The binder covers a surface made of a short loop and the helices beside it, where hydrophobic side chains lie among charged ones. This surface belongs to a co-chaperone DjlA N-terminal domain-containing protein from Sphingomonadales, and the sequence may represent just one of its domains.

Target sequence: MGLFSNLMGRGLDAEVDKSTAVMIPMVAAMAADGNIDDDEIAQIRSICVWSPIYATNSRDQDTQIILRALRLVGDHGAEAACTKAAEVLSPALRETSFCFAARIVFADEHVGLREQKFLEDLIPLLGLDAGRARQIVEVVSIMQHPLNA

The starting design is a helical minibinder of 79 residues: MSEEEKKVEELKKYGKRLIEIAETGLSEDVLKEAKELVEKGVDIESLIKVLYALYEETGSEKAQAAHLVVKAYYLLENN

Predicted starting complex, target first:
Amino acid sequence: MGLFSNLMGRGLDAEVDKSTAVMIPMVAAMAADGNIDDDEIAQIRSICVWSPIYATNSRDQDTQIILRALRLVGDHGAEAACTKAAEVLSPALRETSFCFAARIVFADEHVGLREQKFLEDLIPLLGLDAGRARQIVEVVSIMQHPLNA
Amino acid sequence: MSEEEKKVEELKKYGKRLIEIAETGLSEDVLKEAKELVEKGVDIESLIKVLYALYEETGSEKAQAAHLVVKAYYLLENN
Repeated sequence: MGLFSNLMGRGLDAEVDKSTAVMIPMVAAMAADGNIDDDEIAQIRSICVWSPIYATNSRDQDTQIILRALRLVGDHGAEAACTKAAEVLSPALRETSFCFAARIVFADEHVGLREQKFLEDLIPLLGLDAGRARQIVEVVSIMQHPLNA
Repeated sequence: MSEEEKKVEELKKYGKRLIEIAETGLSEDVLKEAKELVEKGVDIESLIKVLYALYEETGSEKAQAAHLVVKAYYLLENN
């Protein structure tokens, strides 16, 4: 741990890289019910494999990004962490991050009320247009249609 | 105190130590300490359950953070 790390302390003033910033809303969505499970971790792993943001990383590099994002959410709370993430991210990446968070929320059929509220609160935190955010959620929902839809 | 009760009290001691570390804001040290406990033979699934129970008893955000970090690490190793 270097001197600059100590001087900056544990606050959100420390630099947050873009790949960690995109991960913050995902892990905040995962933690919204106060617990996490295999399905949510598996969905995050799938995003890391597919997305060009993470796809060239090793599995260990992705693990460190996920844990770093989770530490930031745990240390500062979801609202402060997501606000900092928005500051680092371009408008396009804010939409990307919101889409990934929505995928985590809708990973199975049992969407919790806390997770749904989290997505609603995330819209202003990321500075997203409400209509645009609704379109994103609709597409994610369509992707979850079972075969007999 | 039974042997089972002694084991639960020991796990609570370890869980409280991890939460204390989380309160300093050095979350990397939470994982380091948890890994050392596992190397000494502490069952990580039991430790995760105790951390969750301590969160439920206290409502502490730092207890929740310690629980989530240790559980996420465990799950990430298995995914």

All structures and effects here come from comparing predicted interfaces, and none is measured. Each trial makes replacements in the binder, starting from the running best, which at first is the starting design.

## Trial 1: E28G, L68R, K71A and N79A

In the binder, E28 forms a salt bridge with target R71, and L68 rests against target N35 and I36. Binder K71 hydrogen-bonds to target N35 and the I36 backbone, while N79 meets target I41 and R59. With all four replaced, the design scores far below the running best. The model cannot place it reliably, so the likely cause, losing several anchors together, cannot be narrowed to one replacement.

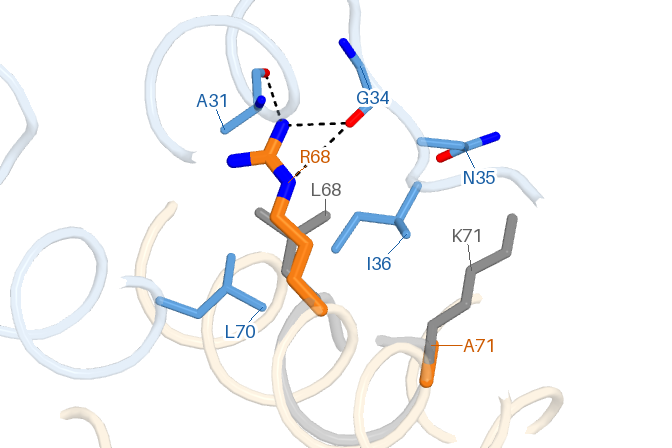
L68R and K71A near target N35, I36 and L70, with old side chains gray, new ones orange and target residues blue. Throughout, dashed lines are the polar contacts of just the one model drawn; the text goes by what most predictions agree on, which may be fewer bonds.

## Trial 2: L26E, E28S and K71S

Binder L26 grazes target R10, E28 pairs with target R71, and K71 grips target N35 and I36. The variant comes out behind in the prediction. E26 gains a salt bridge with target R10, but the serines keep only faint contacts. They are probably too short to replace the lost salt bridge and hydrogen bonds.

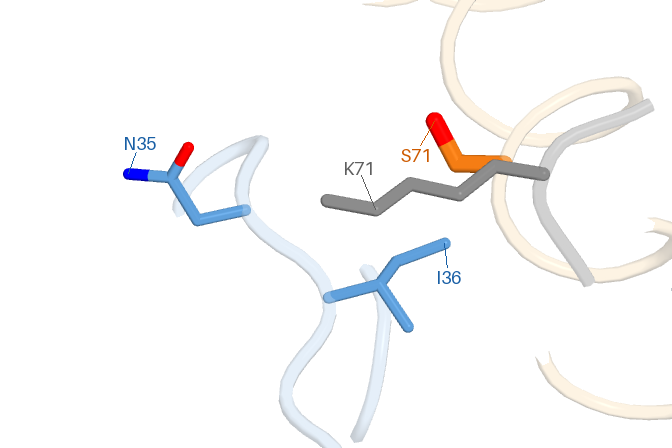
K71S beside target N35 and I36.

## Trial 3: L75G

Binder L75 lies against target I36, D37 and I41. Its replacement is expected to hurt. Glycine hardly reaches target I41, and neighboring binder L76 loses its hold on target I41 and T63, although small gains appear elsewhere. The leucine probably serves both to cover the target's isoleucines and to steady the helix, which glycine does poorly.

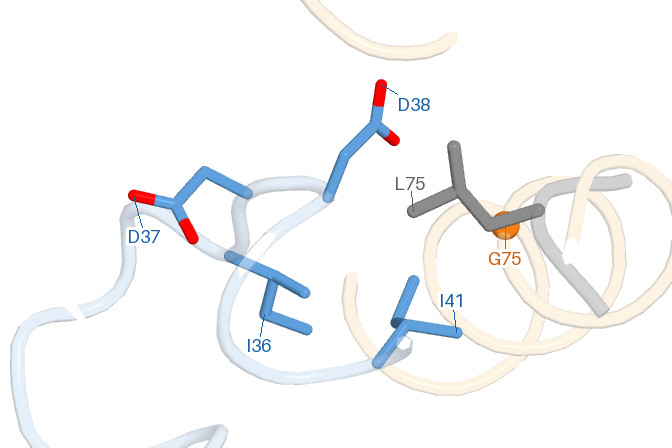
L75G with target I36, D37, D38 and I41.

## Trial 4: L31V, K62S, A65P and L68V

Binder L31 brushes target L67, K62 binds target D75, A65 sits against target G74, and L68 covers target N35 and I36. This combination scores below the running best. The first three positions lose steady contact, and V68 only skims the target loop. Shorter side chains and a proline within a helix could each contribute.

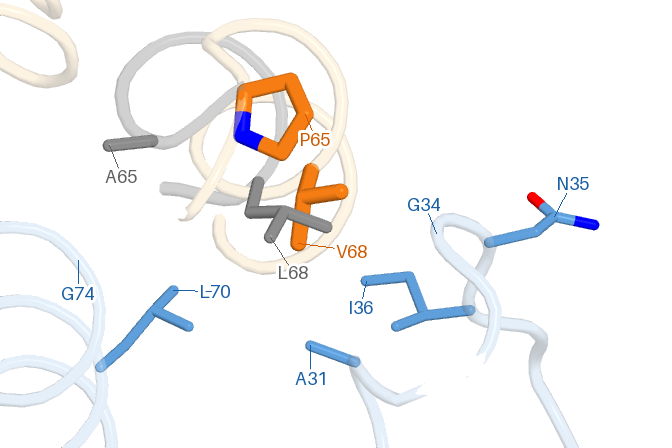
L68V and A65P near target N35, I36 and G74.

## Trial 5: H67F

Binder H67 makes only slight contact with target N35. The phenylalanine variant comes out ahead in the prediction and becomes the running best. F67 settles against target N35, although binder Y73 loosens its contact with target L67. A larger, nonpolar ring probably covers this edge of the loop more fully, and the gain belongs to this replacement alone.

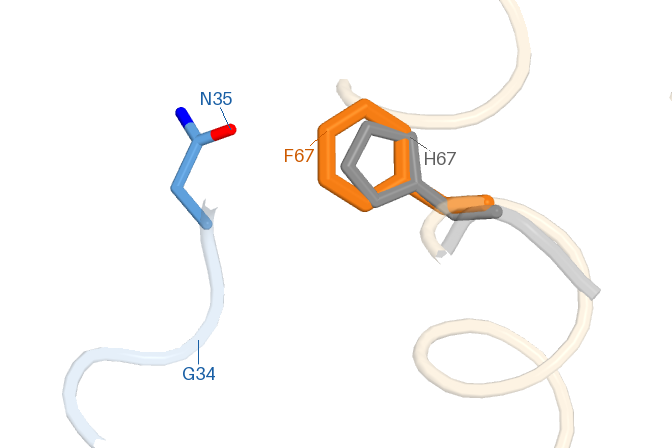
H67F beside target G34 and N35.

## Trial 6: A65S

Binder A65 nestles against target G74. The predicted result is essentially unchanged, and alanine stays. Serine touches the glycine more lightly, but it is apparently small enough to fit where the two helices approach.

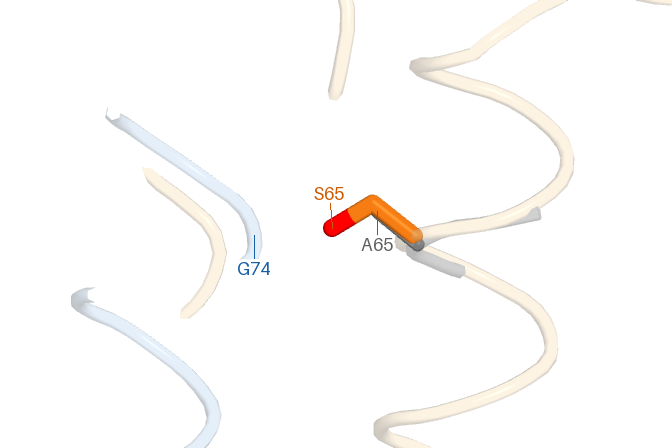
A65S opposite target G74.

## Trial 7: L26K, E36K, Y52H and Y73F

Binder L26 grazes target R10, Y52 grazes target G34 and N35, and Y73 now only brushes target L67. Binder E36 has no lasting contact. Together the replacements are expected to help, and all four enter the running best.

F73 rests firmly against target L67, while H52 only skims target N35 and neither lysine engages the target. Binder V69 loses its packing against target L70. Removing the tyrosine hydroxyl beside a leucine is a plausible source of the gain, but no variant tests it alone.

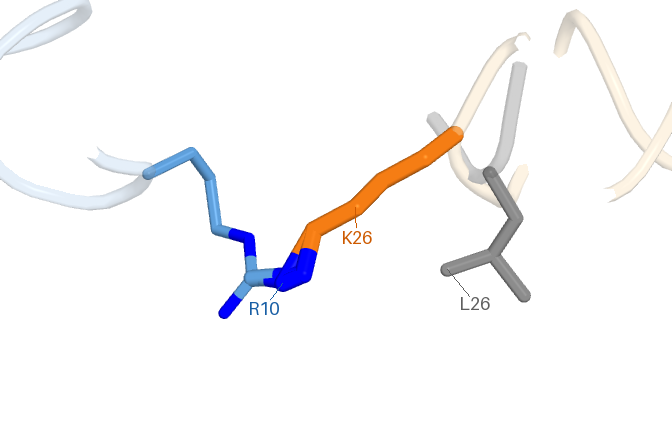
L26K near target R10.

## Trial 8: V8L, S27A and Q64E

Binder V8 lies away from the interface, S27 touches target R71 and hydrogen-bonds to target D75, and Q64 brushes target A31 and G34. The design scores below the running best. A27 still meets target R71 but gives up the hydrogen bond, with little extra surface to offer in return. That may explain the decline, though E64 also puts a charge near the target loop.

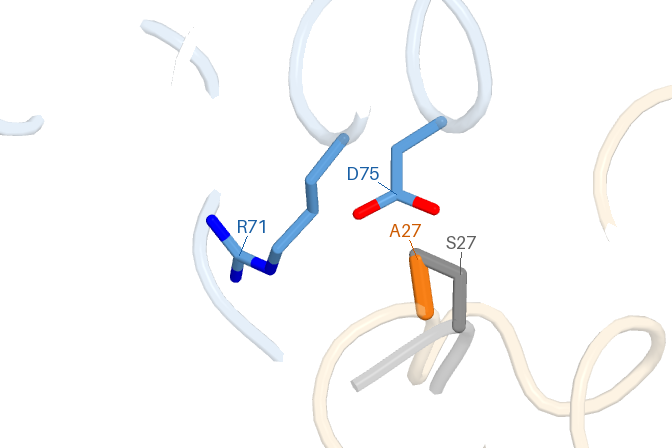
S27A with target R71 and D75.

## Trial 9: K62E

In the running best, binder K62 donates a hydrogen bond to the backbone of target D75. Reversing its charge is expected to hurt. E62 makes no steady contact and binder A65 slips from target G74, even though binder E28 regains its salt bridge with target R71. Glutamate cannot donate the lysine's hydrogen bond, and the nearby aspartate may repel it.

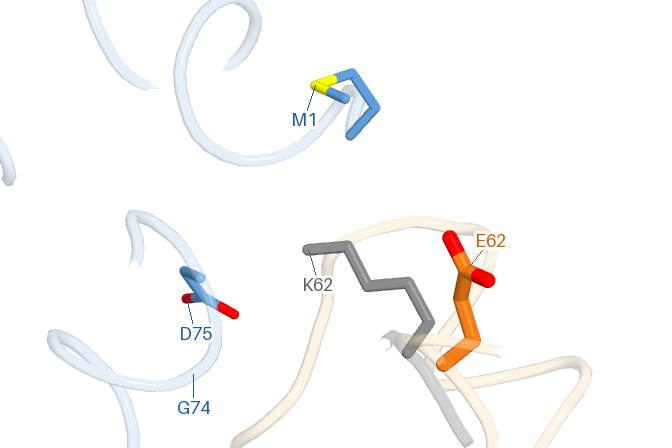
K62E near target M1, G74 and D75.

## Trial 10: K62Q

The same binder lysine, bonded to the target D75 backbone, now gives way to a neutral residue. This variant also comes out behind in the prediction. Q62 fails to engage the target, so repulsion cannot be the whole explanation for the glutamate result. The position seems to need lysine's reach, its positive charge, or both.

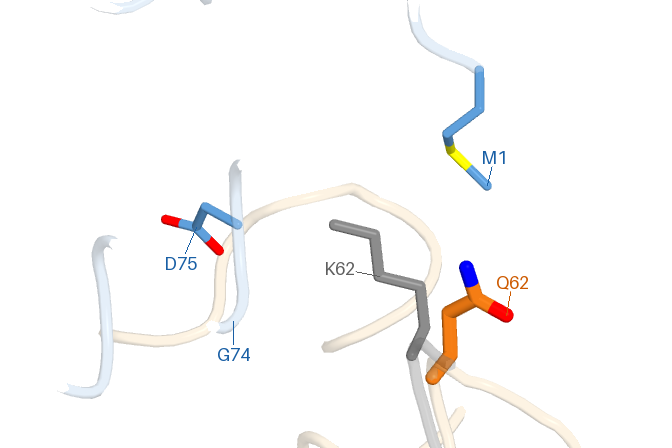
K62Q near target M1, G74 and D75.

## Trial 11: K26E, S27A and L68A

Binder K26 has no steady partner, S27 meets target R71 and D75, and L68 lies against target N35 and I36. The variant scores far below the running best. New contacts do form, including a salt bridge from E26 to target R10 and several backbone hydrogen bonds, but A68 scarcely reaches target I36 and L70. The space left by the leucine may cost more than these polar contacts return, although the three effects cannot be separated.

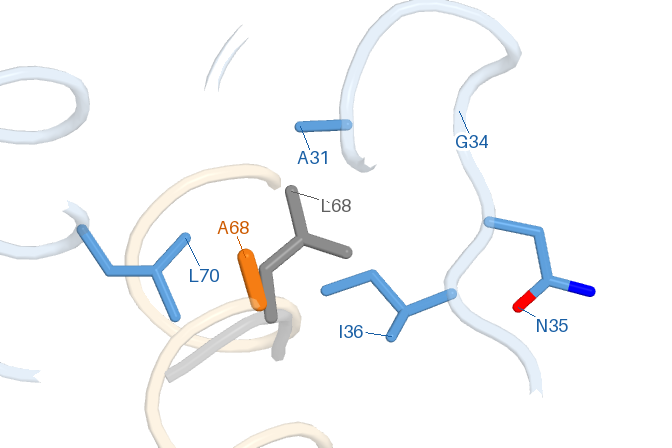
L68A near target N35, I36 and L70.

## Trial 12: S27L, E45Q and A72G

Binder S27 contacts target R71 and D75, E45 is clear of the target, and A72 lightly touches target I36, L67 and L70. The combination comes out ahead in the prediction, and all three replacements pass into the running best.

L27 spreads across target R71, G74 and D75, with a backbone hydrogen bond to the last, and binder N79 gains a hydrogen bond to target D38. Contacts at the other two replaced positions are unchanged. Leucine may supply the covering surface that alanine lacked, making serine's hydroxyl dispensable, but it shares the credit with its companions.

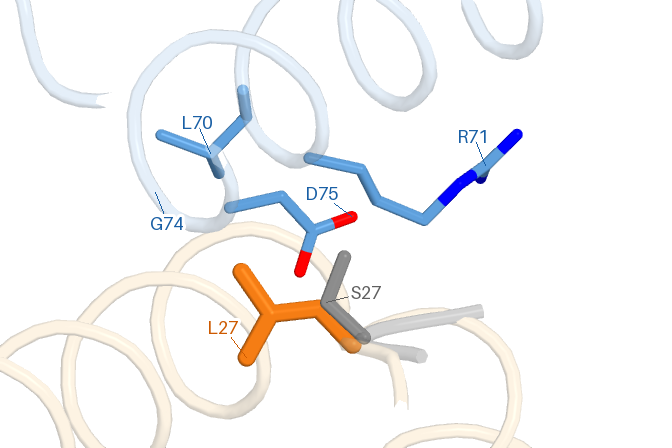
S27L with target L70, R71, G74 and D75.

## Trial 13: H52N, K62Q and F67V

Binder H52 skims target N35, F67 rests against that same asparagine, and K62 bonds to the target D75 backbone. These replacements are expected to hurt badly. None of the new side chains holds a contact, and binder L68 also loses target N35. K62Q is already unfavorable alone, and uncovering the target loop probably adds to the damage.

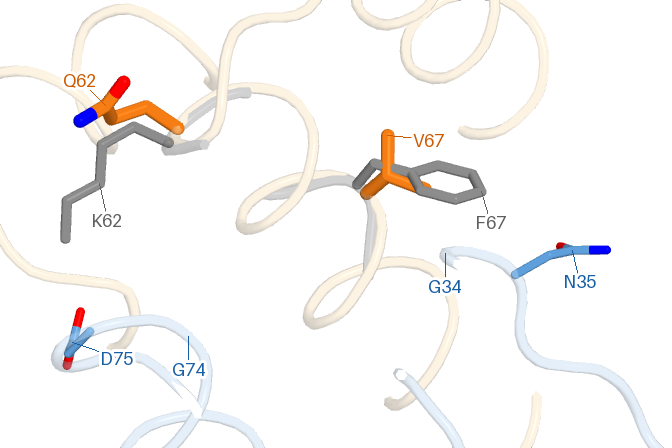
K62Q and F67V near target G34, N35, G74 and D75.

## Trial 14: V69R, E77D and N79F

Binder V69 grazes target R71, and E77 has no steady contact. Binder N79 touches target I41, hydrogen-bonds to target D38, and makes backbone hydrogen bonds with target R45 and R59. The design falls far behind in the prediction, with no dependable binding geometry. Phenylalanine may suit that polar corner poorly, and R69 would bring a positive charge near target R71, but both explanations are conjecture.

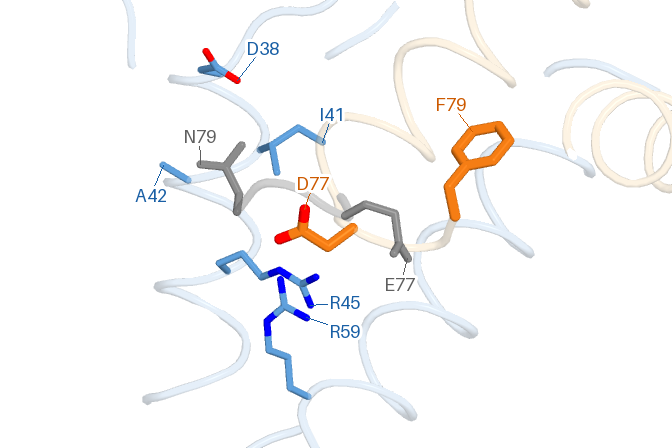
N79F and E77D laid onto the earlier design's pose, near target D38, I41, R45 and R59.

## Trial 15: F67W, K71F, L75S and L76H

Binder F67 and K71 hold the target loop around N35, L75 covers target I36, D37 and I41, and L76 sits among target I41, T63, I66 and L67. The variant scores far below the running best, and its position on the target is uncertain. It probably suffers from putting polar residues against a hydrophobic patch while removing the lysine's hydrogen bonds.

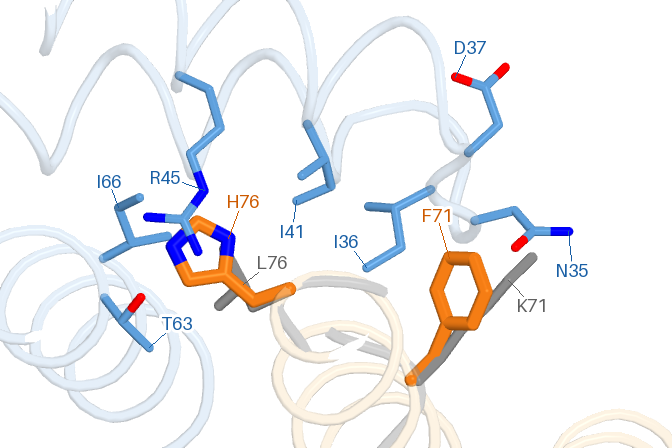
L76H and K71F laid onto the earlier design's pose, near target N35, I36, I41, T63 and I66.

## Trial 16: L68F

Binder L68 fits against target N35 and I36. Enlarging it is expected to hurt severely. F68 lies against target A31, G34 and N35 but leaves I36, suggesting that the flat ring cannot sit where the branched leucine does. The variants carrying arginine, valine or alanine here also lose ground, though each has other replacements too.

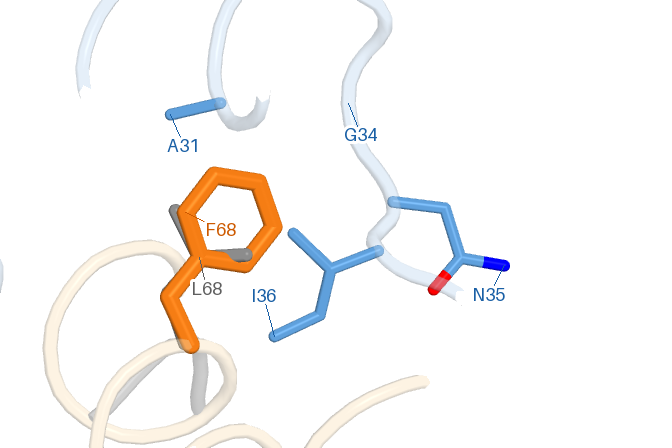
L68F with target A31, G34, N35 and I36.

## What the predictions favor

The best design overall comes from trial 12. It carries L26K, S27L, E36K, E45Q, Y52H, H67F, A72G and Y73F, and it scores far above the starting design with a confidently predicted interface.

Final sequence: MSEEEKKVEELKKYGKRLIEIAETGKLEDVLKEAKKLVEKGVDIQSLIKVLHALYEETGSEKAQAAFLVVKGFYLLENN

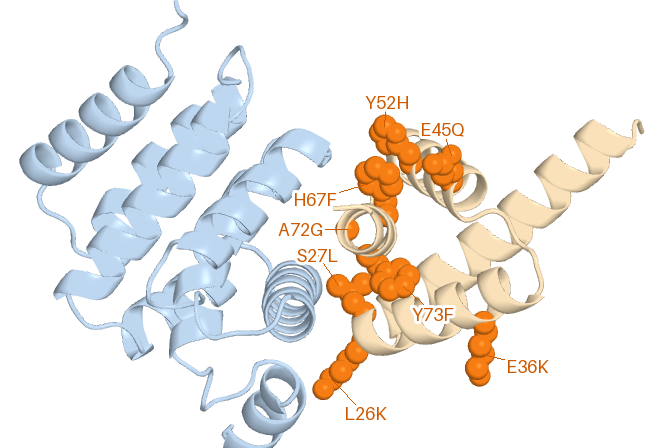
The final complex, with the target pale blue, the binder pale orange and side chains that differ from the start as orange spheres.

The predictions favor a binder whose fourth helix carries most of the interface. Leucines at binder positions 75 and 76, joined by F73, cover the hydrophobic patch formed by target I36, I41, I66 and L67. Against the target loop at N35 and I36, the preferred arrangement is phenylalanine at binder position 67, leucine at 68 and a hydrogen-bonding lysine at 71.

Near target G74 and D75, the models favor lysine at binder position 62 and accept either alanine or serine at 65. Binder L27 adds cover there, and N79 supplies polar contacts at the opposite end. Support is firmest for binder K62, F67, L68 and L75, each tested by a single replacement.

The changes to avoid are stripping the side chain from binder L75, neutralizing or reversing the charge of K62, and putting phenylalanine at 68. A salt bridge to target R10 does not rescue designs that give up central contacts. In these predictions, added bulk pays only where its shape suits the surface beneath it.